Side-chain changes in a nanobody against a Sel1 repeat protein

The starting design is a 119-residue nanobody that sits with all three CDR loops against a largely helical surface of its target, a Sel1 repeat family protein from the Rhizobium/Agrobacterium group. Every structure and outcome here comes from computation, and no affinity has been measured. Residues are numbered sequentially along each chain rather than by an antibody scheme.

Target sequence: MRLKQIGLGLALALSITFHAQAEDGQVAYDKGDYGSALASWQPLADKGDAASQDNIGSLYALGKGVPQDYAQAIGWFAKAADQGLPKAQFHLGYAYLRGDGVTRDRNMAIAWFRKAAAQGYAPAQSILDQMN

Starting nanobody: EVQLVESGGGLVQPGGSLRLSCAASGFDLDVFEMSWVRQAPGKGLEWVATISIDIFATDYVDSVKGRFTISRDNAKKSLYLQMNSLRAEDTAVYYCARDNIVRRTIDYRGQGTLVTVSS

Predicted complex (target, then binder):
């Protein structure tokens, strides 16, 4: 009767491993080593880690470590935003507001900002306030 | 009331460094896009650097890339511009600015701080 306890320990160990690899990506990013940041985040993002998906989207939006590609950035932001990550919902709203990689759409931007703001993401509320 | 107060300007030799500071009050710094702009003697206003609402995104005019670094400290309500490898053409009055991303305009700027790069 130790499978449940072993399974819990394995799930916790996998969670700690994901956190360490995501942190390695952030350390590389902070040093300006965007290739290493991408290499650290890509496997996590492929497995559905929303924060890593958003970070990769930001690399593409900014052209850091990869050629700038707003369409690819939006694809990554959408994956994270659909999981409810407020920061990614904010990034997606920002893209619709400016027309970066998508046709500019003010109503779509407001919809995404409202989702992020409803979760207490202050930058999204600030933009909504600036719009009225 | 919104206020932006720049400091840290001065006279420096070519190749030298300066760190500009901007004290912000009357608004929540961490929910606004912020910029540094400059005006060289007898010239128009030139955009220098922008830092987005989250600190992942910074952008610079080509002439300062690799030499200048914009940063902010939201707890101290301060914006910074670290200027390294200064050149004579960097001589200008430098202004801290709060951007309005909806209108794509500057809402506020300070009085400026003079940077002179001269032998």
């Amino acid at each position: 009767m130790r499978l449940k306890q072993i399974g819990l320990g394995l799930a916790l160990a996998l969670s700690i491993t994901f956190h360490a690899q995501a942190e390695d990506g952030q350390v590389a990013y902070d040093k300006g080593d965007y290739g290493s940041a991408l290499a650290s985040w890509q496997p996590l993002a492929d497995k559905g880690d929303a924060a890593s998906q958003d970070n990769i989207g930001s690399l593409y939006a900014l052209g850091k470590g990869v050629p700038q590609d707003y369409a690819q950035a939006i694809g990554w932001f959408a994956k994270a935003a659909d999981q409810g990550l407020p920061k990614a919902q904010f990034h997606l709203g920002y893209a619709y507001l400016r027309g970066d990689g998508v046709t500019r759409d003010r109503n779509m931007a407001i919809a995404w900002f409202r989702k992020a703001a409803a979760q207490g993401y202050a930058p999204a509320q600030s933009i909504l306030d600036q719009m009225n | 009331e919104v206020q932006l107060v720049e400091s840290g300007g001065g006279l420096v030799q070519p190749g030298g460094s300066l760190r500009l500071s901007c004290a912000a009050s009357g608004f929540d710094l961490d929910v606004f896009e912020m910029s540094w702009v400059r005006q060289a003697p007898g010239k128009g206003l030139e955009w220098v650097a922008t830092i987005s609402i989250d600190i992942f995104a910074t952008d610079y005019v080509d002439s300062v890339k690799g030499r200048f670094t914009i940063s902010r400290d939201n707890a101290k309500k301060s914006l910074y511009l670290q200027m390294n490898s200064l050149r004579a053409e960097d001589t200008a009055v430098y202004y801290c600015a709060r951007d309005n991303i909806v209108r794509r305009t500057i809402d506020y700027r300070g009085q400026g701080t003079l940077v002179t790069v001269s032998s």

In CDR1, Val31 rests on the target's Ala122, Pro123 and Ser126, with a backbone hydrogen bond to the serine. Phe32 lies against target Gln130, and Glu33 hydrogen-bonds to target Tyr94. In CDR2, Ile53 meets target Pro123, Asp54 hydrogen-bonds to target His91, Phe56 reaches target Gln26, Tyr29 and Lys87, and Ala57 touches target Leu62. CDR3 sets Ile101 against target Tyr94 and Ile127, and Val102 against target Gln130 and Met131. Each variant is made from the best design so far and compared with it.

The first variant, Ile55Leu in CDR2, is predicted to bind better. The isoleucine has no steady contact with the target, whereas the leucine settles against target Ser58, Leu62 and His91. The two are equal in size, so shape is the likely explanation: leucine branches one carbon farther from the backbone, which may put its methyl groups within reach of these helices. Leu55 is carried forward.

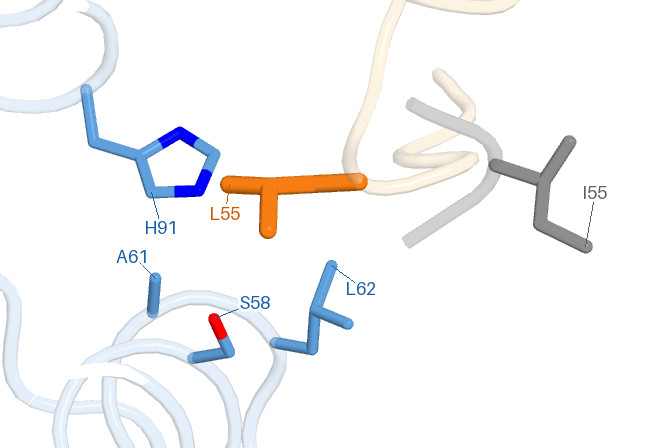
Ile55Leu beside target Ser58, Ala61, Leu62 and His91, with the old side chain in gray, the new one in orange and target residues in blue. These views use one predicted model apiece and draw its polar contacts as dashes; the text goes by what most predictions agree on, which may be fewer bonds.

Ile53Tyr in CDR2 with Asn100Tyr in CDR3 is predicted to bind far worse. In the best design so far, Ile53 fits against target Phe90 and Pro123, while Asn100 only grazes target Gln130. With both tyrosines the nanobody cannot be placed reliably, so there are no new contacts to read. Crowding by the rings is plausible, but this pair alone cannot apportion the loss. Neither change is kept.

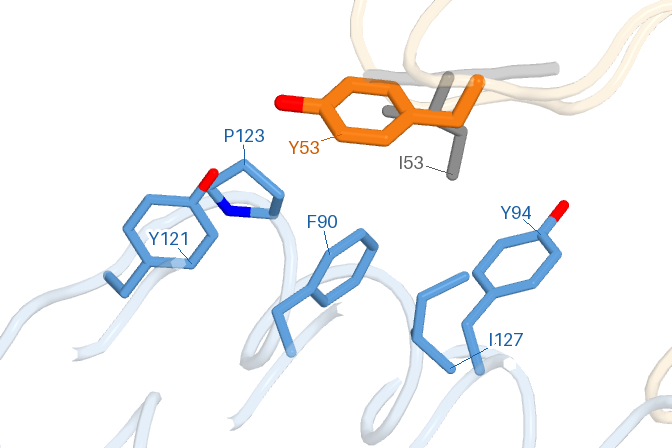
Ile53Tyr with target Phe90, Tyr94, Tyr121, Pro123 and Ile127.

Combining Val31His and Phe32Tyr in CDR1 leaves predicted binding about the same. Histidine covers target Ala122, Pro123 and Ser126 as valine does, though without the backbone hydrogen bond, and tyrosine keeps a ring against target Gln130. Elsewhere, binder Ile53 gains contact with target Tyr94, and binder Ile101 loses a backbone hydrogen bond to Gln130. These shifts may offset one another, and the pair is set aside.

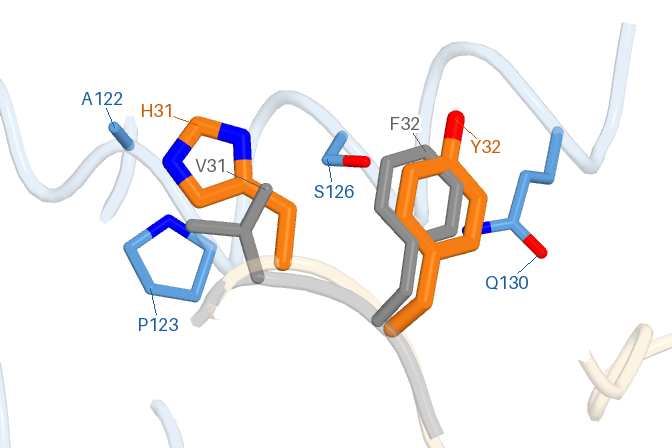
Val31His and Phe32Tyr next to target Ala122, Pro123, Ser126 and Gln130.

Phe32Glu is computed to be strongly unfavorable. The phenylalanine offers target Gln130 a broad, uncharged face, and with glutamate there the complex has no dependable arrangement. Presumably the position needs some nonpolar surface and tolerates poorly a carboxylate that would have to shed water to sit there. Phe32 stays.

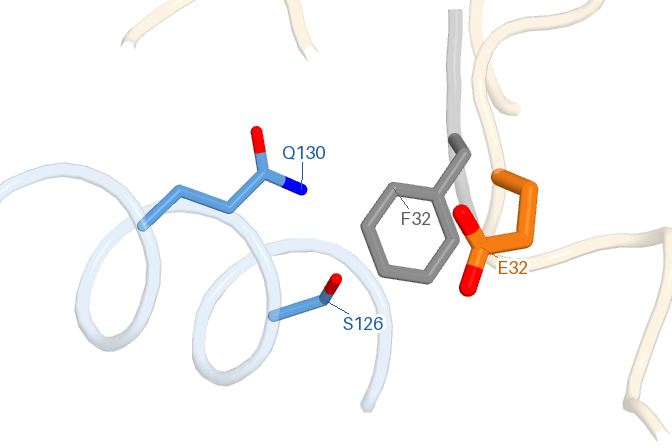
Phe32Glu near target Ser126 and Gln130.

With Phe32Leu in CDR1 and Ser52Gln in CDR2, predicted binding is essentially unchanged. Ser52 only brushes target Tyr94, while the longer glutamine lies against both Tyr94 and Arg98. Meanwhile Leu32 keeps just a trace of the contact with target Gln130, and binder Val31 loses target Ala122, Pro123 and its hydrogen bond to Ser126. This looks like a gain in one loop paid for in the other, and neither change goes forward.

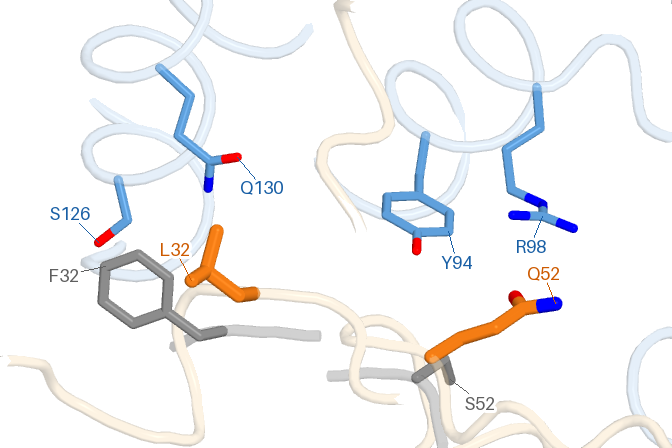
Ser52Gln and Phe32Leu with target Tyr94, Arg98, Ser126 and Gln130.

Arg103Glu in CDR3 is predicted to diminish binding. The arginine makes only glancing contact with target Gln130 and Asn132, and the glutamate makes none that persists. Other contacts shift: binder Ile53 gains target Tyr94 and binder Phe56 gains Phe77 and His91, while binder Val31 loses Ala122 and binder Leu55 loses Ser58 and His91. Reversing the charge may disturb how the whole nanobody sits. Arg103 is retained.

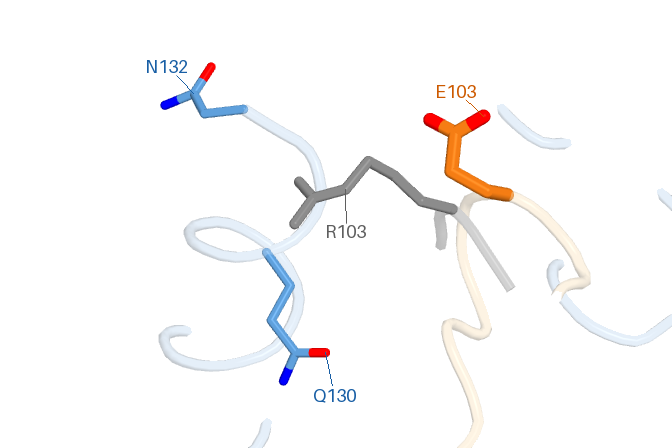
Arg103Glu beside target Gln130 and Asn132.

Val102Tyr, also in CDR3, makes no appreciable difference to predicted binding. Valine touches both Gln130 and Met131 of the target, whereas tyrosine touches only Met131. There seems to be room for a ring here but no benefit from one, so the valine remains.

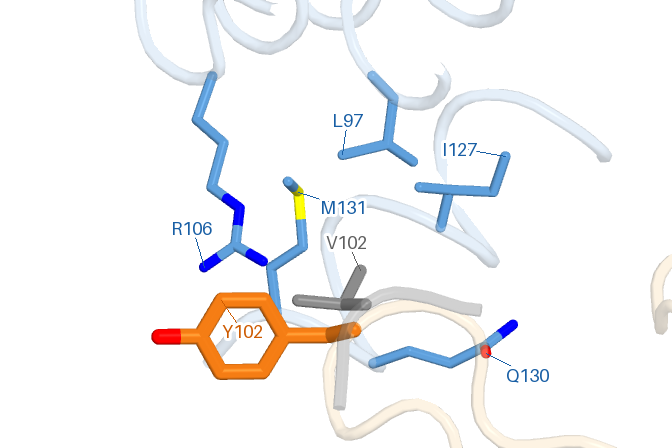
Val102Tyr among target Leu97, Arg106, Ile127, Gln130 and Met131.

The Arg103Lys variant is predicted to bind about as well as the best design so far. Lysine, like glutamate, gives up the light contacts with target Gln130 and Asn132, and binder Ile53 again picks up target Tyr94. Since only glutamate carries a penalty, charge probably matters more at this position than those contacts do. The lysine is not adopted.

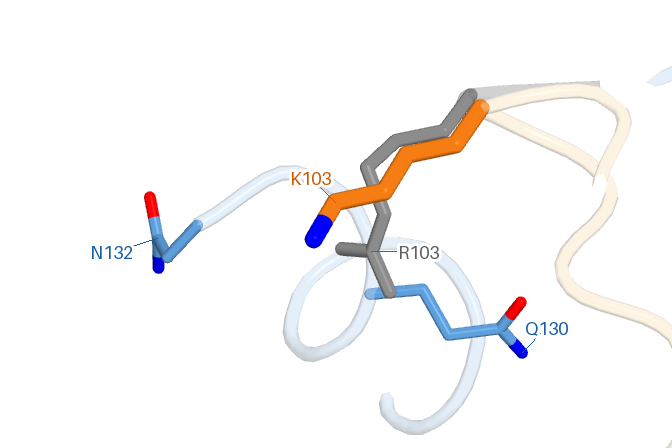
Arg103Lys beside target Gln130 and Asn132.

With Leu55Val, the nanobody is predicted to bind more weakly. Leucine's contacts with target Ser58, Leu62 and His91 disappear, and a new one between binder Phe56 and His91 apparently does not compensate. Valine and isoleucine both branch next to the backbone and both fail to engage this patch, which supports the idea that leucine's reach is what counts. Leu55 stays.

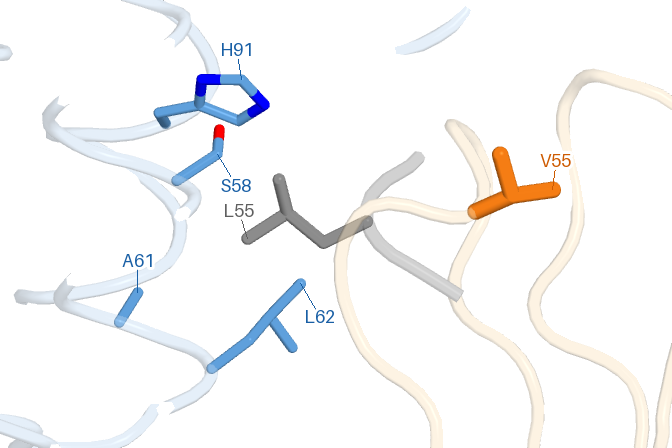
Leu55Val with target Ser58, Ala61, Leu62 and His91.

Asn100Tyr on its own is computed to be unfavorable. The asparagine only skims target Gln130, yet with tyrosine the model finds no trustworthy placement. The contacts do not explain this, although a bulky ring might distort CDR3. The earlier variant that also carried Ile53Tyr fares worse still, suggesting that Tyr53 adds a cost of its own. Asn100 is kept.

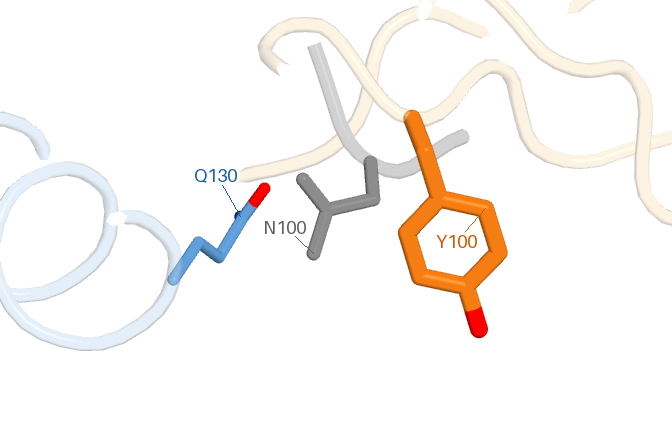
Asn100Tyr next to target Gln130.

Val31Leu in CDR1 is predicted to boost binding. Leucine keeps the contacts with target Ala122 and Pro123 and the backbone hydrogen bond to Ser126, though it no longer nestles against that serine. No new partner accounts for the gain, but the longer aliphatic side chain may fit the nonpolar alanine and proline surface more closely. This becomes the best design so far.

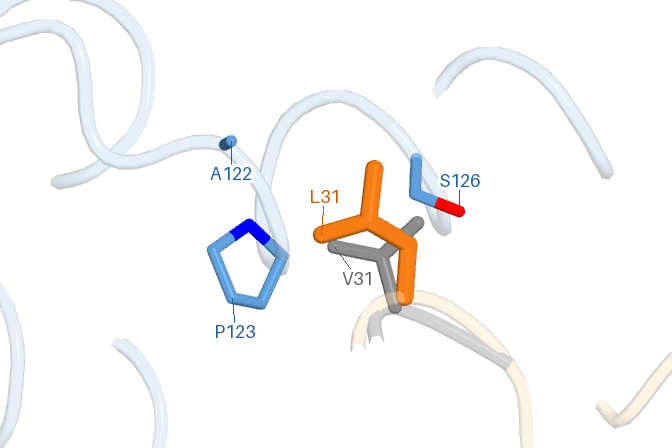
Val31Leu with target Ala122, Pro123 and Ser126.

Glu33Asn in CDR1 and Ile101Val in CDR3 together give a variant predicted to bind more tightly. Asn33 preserves the hydrogen bond to target Tyr94 but gives up the salt bridge that Glu33 makes at this stage with target Arg98. Val101 keeps the contact with Tyr94 and the backbone hydrogen bond to target Gln130, while losing target Leu97. Binder Arg104 also ends up near the like-charged Arg98. These apparent losses do not explain the result. Perhaps smaller side chains let the loops seat better around Tyr94, but neither change can be credited alone. Both are carried forward.

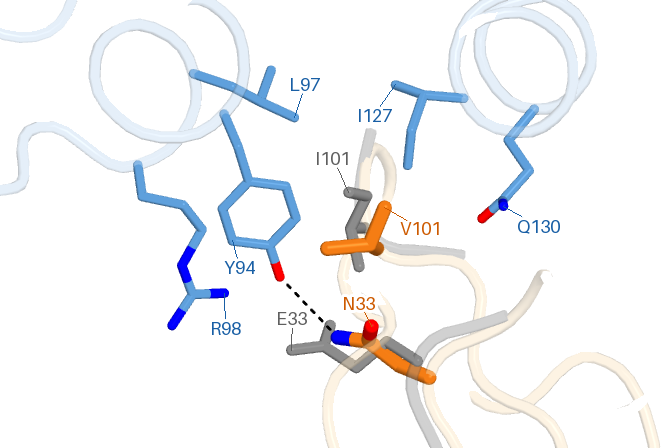
Ile101Val and Glu33Asn among target Tyr94, Leu97, Arg98, Ile127 and Gln130.

Asn33Tyr is predicted to diminish binding sharply. Asparagine hydrogen-bonds to target Tyr94, and with tyrosine in its place the binding mode becomes uncertain. Both glutamate and asparagine can make that bond, so the likely problem is a large, rigid ring in a space suited to a slimmer polar group. Asn33 remains.

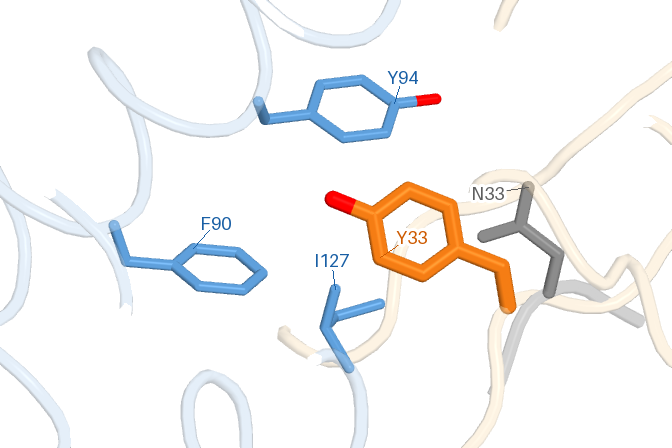
Asn33Tyr near target Phe90, Tyr94 and Ile127.

The CDR2 pair Ile53Leu and Phe56Asp is computed to be favorable. Leu53 lies against the same target residues as the isoleucine it replaces: Phe90, Tyr94, Pro123 and Ile127. Phe56 by now has no lasting contact with the target, and neither does Asp56. Leucine may fit the hydrophobic patch better, or aspartate may suit a position left facing water, and the variant does not separate the two. Both join the best design so far.

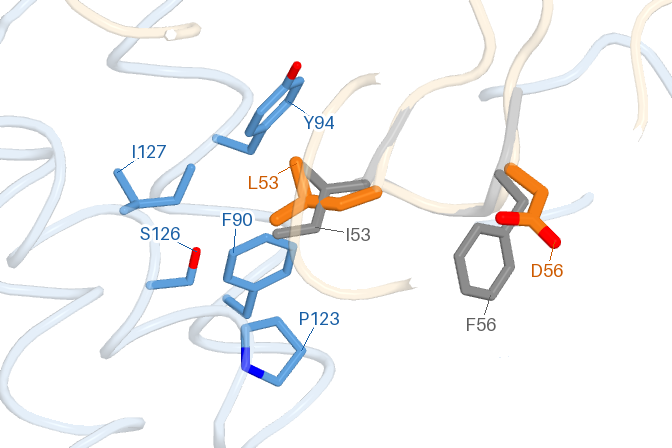
Ile53Leu and Phe56Asp with target Phe90, Tyr94, Pro123, Ser126 and Ile127.

Asp54Gly is predicted to bind much more weakly. The aspartate tucks against target Phe90 and Tyr94 and hydrogen-bonds to His91, while glycine scarcely reaches Phe90 and His91. Binder Ser52 also loses a hydrogen bond to Tyr94. Removing the side chain probably costs a polar anchor and loosens the loop around it. Asp54 is retained.

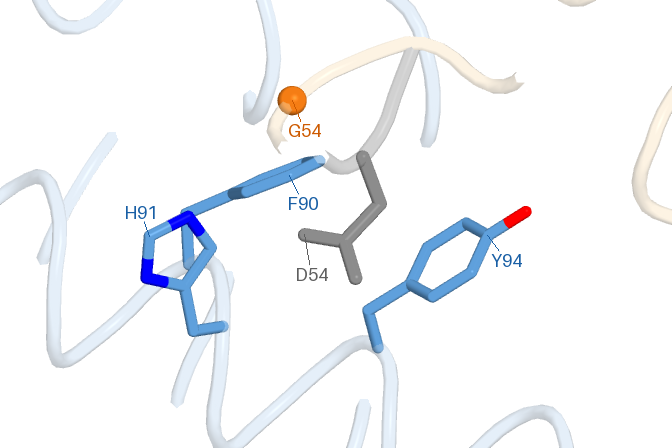
Asp54Gly beside target Phe90, His91 and Tyr94.

Leu53Phe with Leu55Gln is computed to be highly unfavorable. Between them, the two leucines cover target Phe90, Tyr94, Pro123 and Ile127 on one side and Ser58, Leu62 and His91 on the other. The variant yields no reliable model of the complex. Phenylalanine may be too bulky for the first patch, or glutamine too polar for the second, or both. The leucines stay.

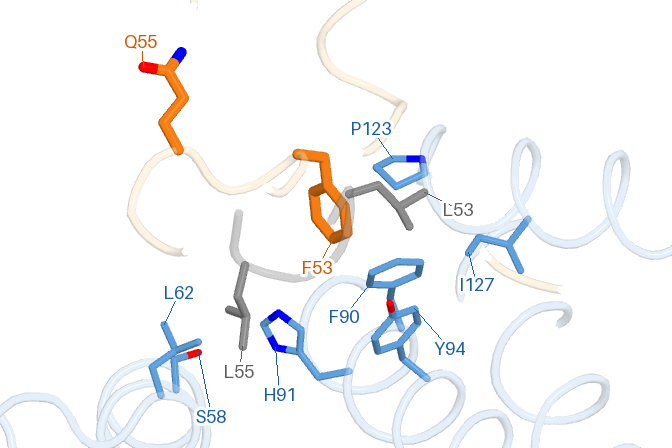
Leu53Phe and Leu55Gln among target Ser58, Leu62, Phe90, His91, Tyr94, Pro123 and Ile127.

A variant carrying Leu31Val and Phe32Tyr is predicted to bind worse. The contacts hardly differ: valine keeps target Ala122, Pro123 and the backbone hydrogen bond while again leaning on Ser126, and tyrosine stays against target Gln130. The loss agrees with the earlier preference for leucine over valine at position 31, though Tyr32 may contribute. Neither change is kept.

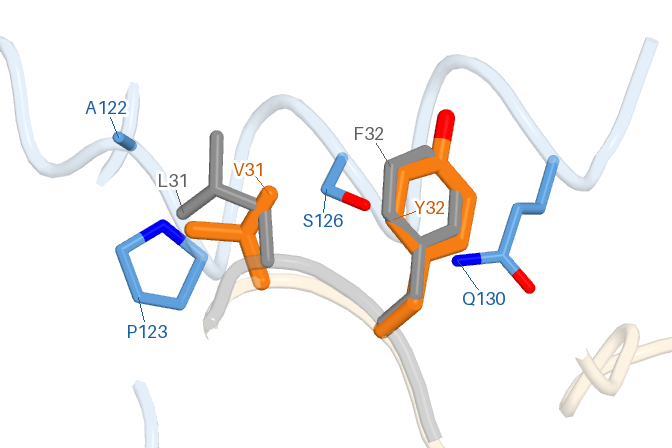
Leu31Val and Phe32Tyr with target Ala122, Pro123, Ser126 and Gln130.

The best design overall carries Val31Leu, Glu33Asn, Ile53Leu, Ile55Leu, Phe56Asp and Ile101Val. It is predicted to bind far better than the starting design, and its interface is modelled with confidence.

Final nanobody: EVQLVESGGGLVQPGGSLRLSCAASGFDLDLFNMSWVRQAPGKGLEWVATISLDLDATDYVDSVKGRFTISRDNAKKSLYLQMNSLRAEDTAVYYCARDNVVRRTIDYRGQGTLVTVSS

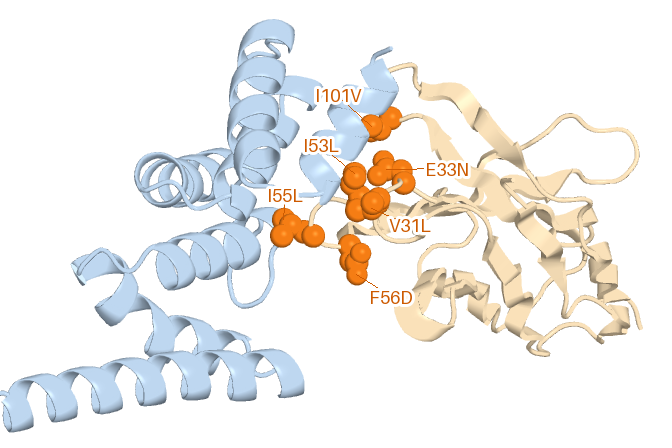
The whole final complex, with the target in pale blue, the binder in pale orange and the side chains that differ from the start as orange spheres.

Against this target, the predictions favor medium-sized aliphatic side chains on the nonpolar patches of the helices. Binder Leu31 covers target Ala122 and Pro123, Leu53 covers target Phe90, Tyr94, Pro123 and Ile127, and Leu55 reaches target Ser58, Leu62 and His91. Single changes support leucine at 31 and 55, whereas Leu53 was introduced only in a pair. Binder Phe32, Val101 and Val102 extend the contact across target Tyr94, Ile127, Gln130 and Met131.

Between these, the predictions favor compact polar residues. Binder Asp54 hydrogen-bonds to target His91, Asn33 and Ser52 to target Tyr94, and Asn100 to the backbone of target Gln130. The binder's own backbone adds bonds from position 31 to Ser126 and from 101 to Gln130.

There is some latitude, since position 56 need not be aromatic, 102 accepts tyrosine and 103 accepts lysine. The changes to avoid, as computed, are tyrosine at 33 or 100, glutamate at 32 or 103, glycine at 54, and valine or isoleucine at 55. Aromatic rings at 53 and glutamine at 55 also look risky, although that evidence comes only from paired changes.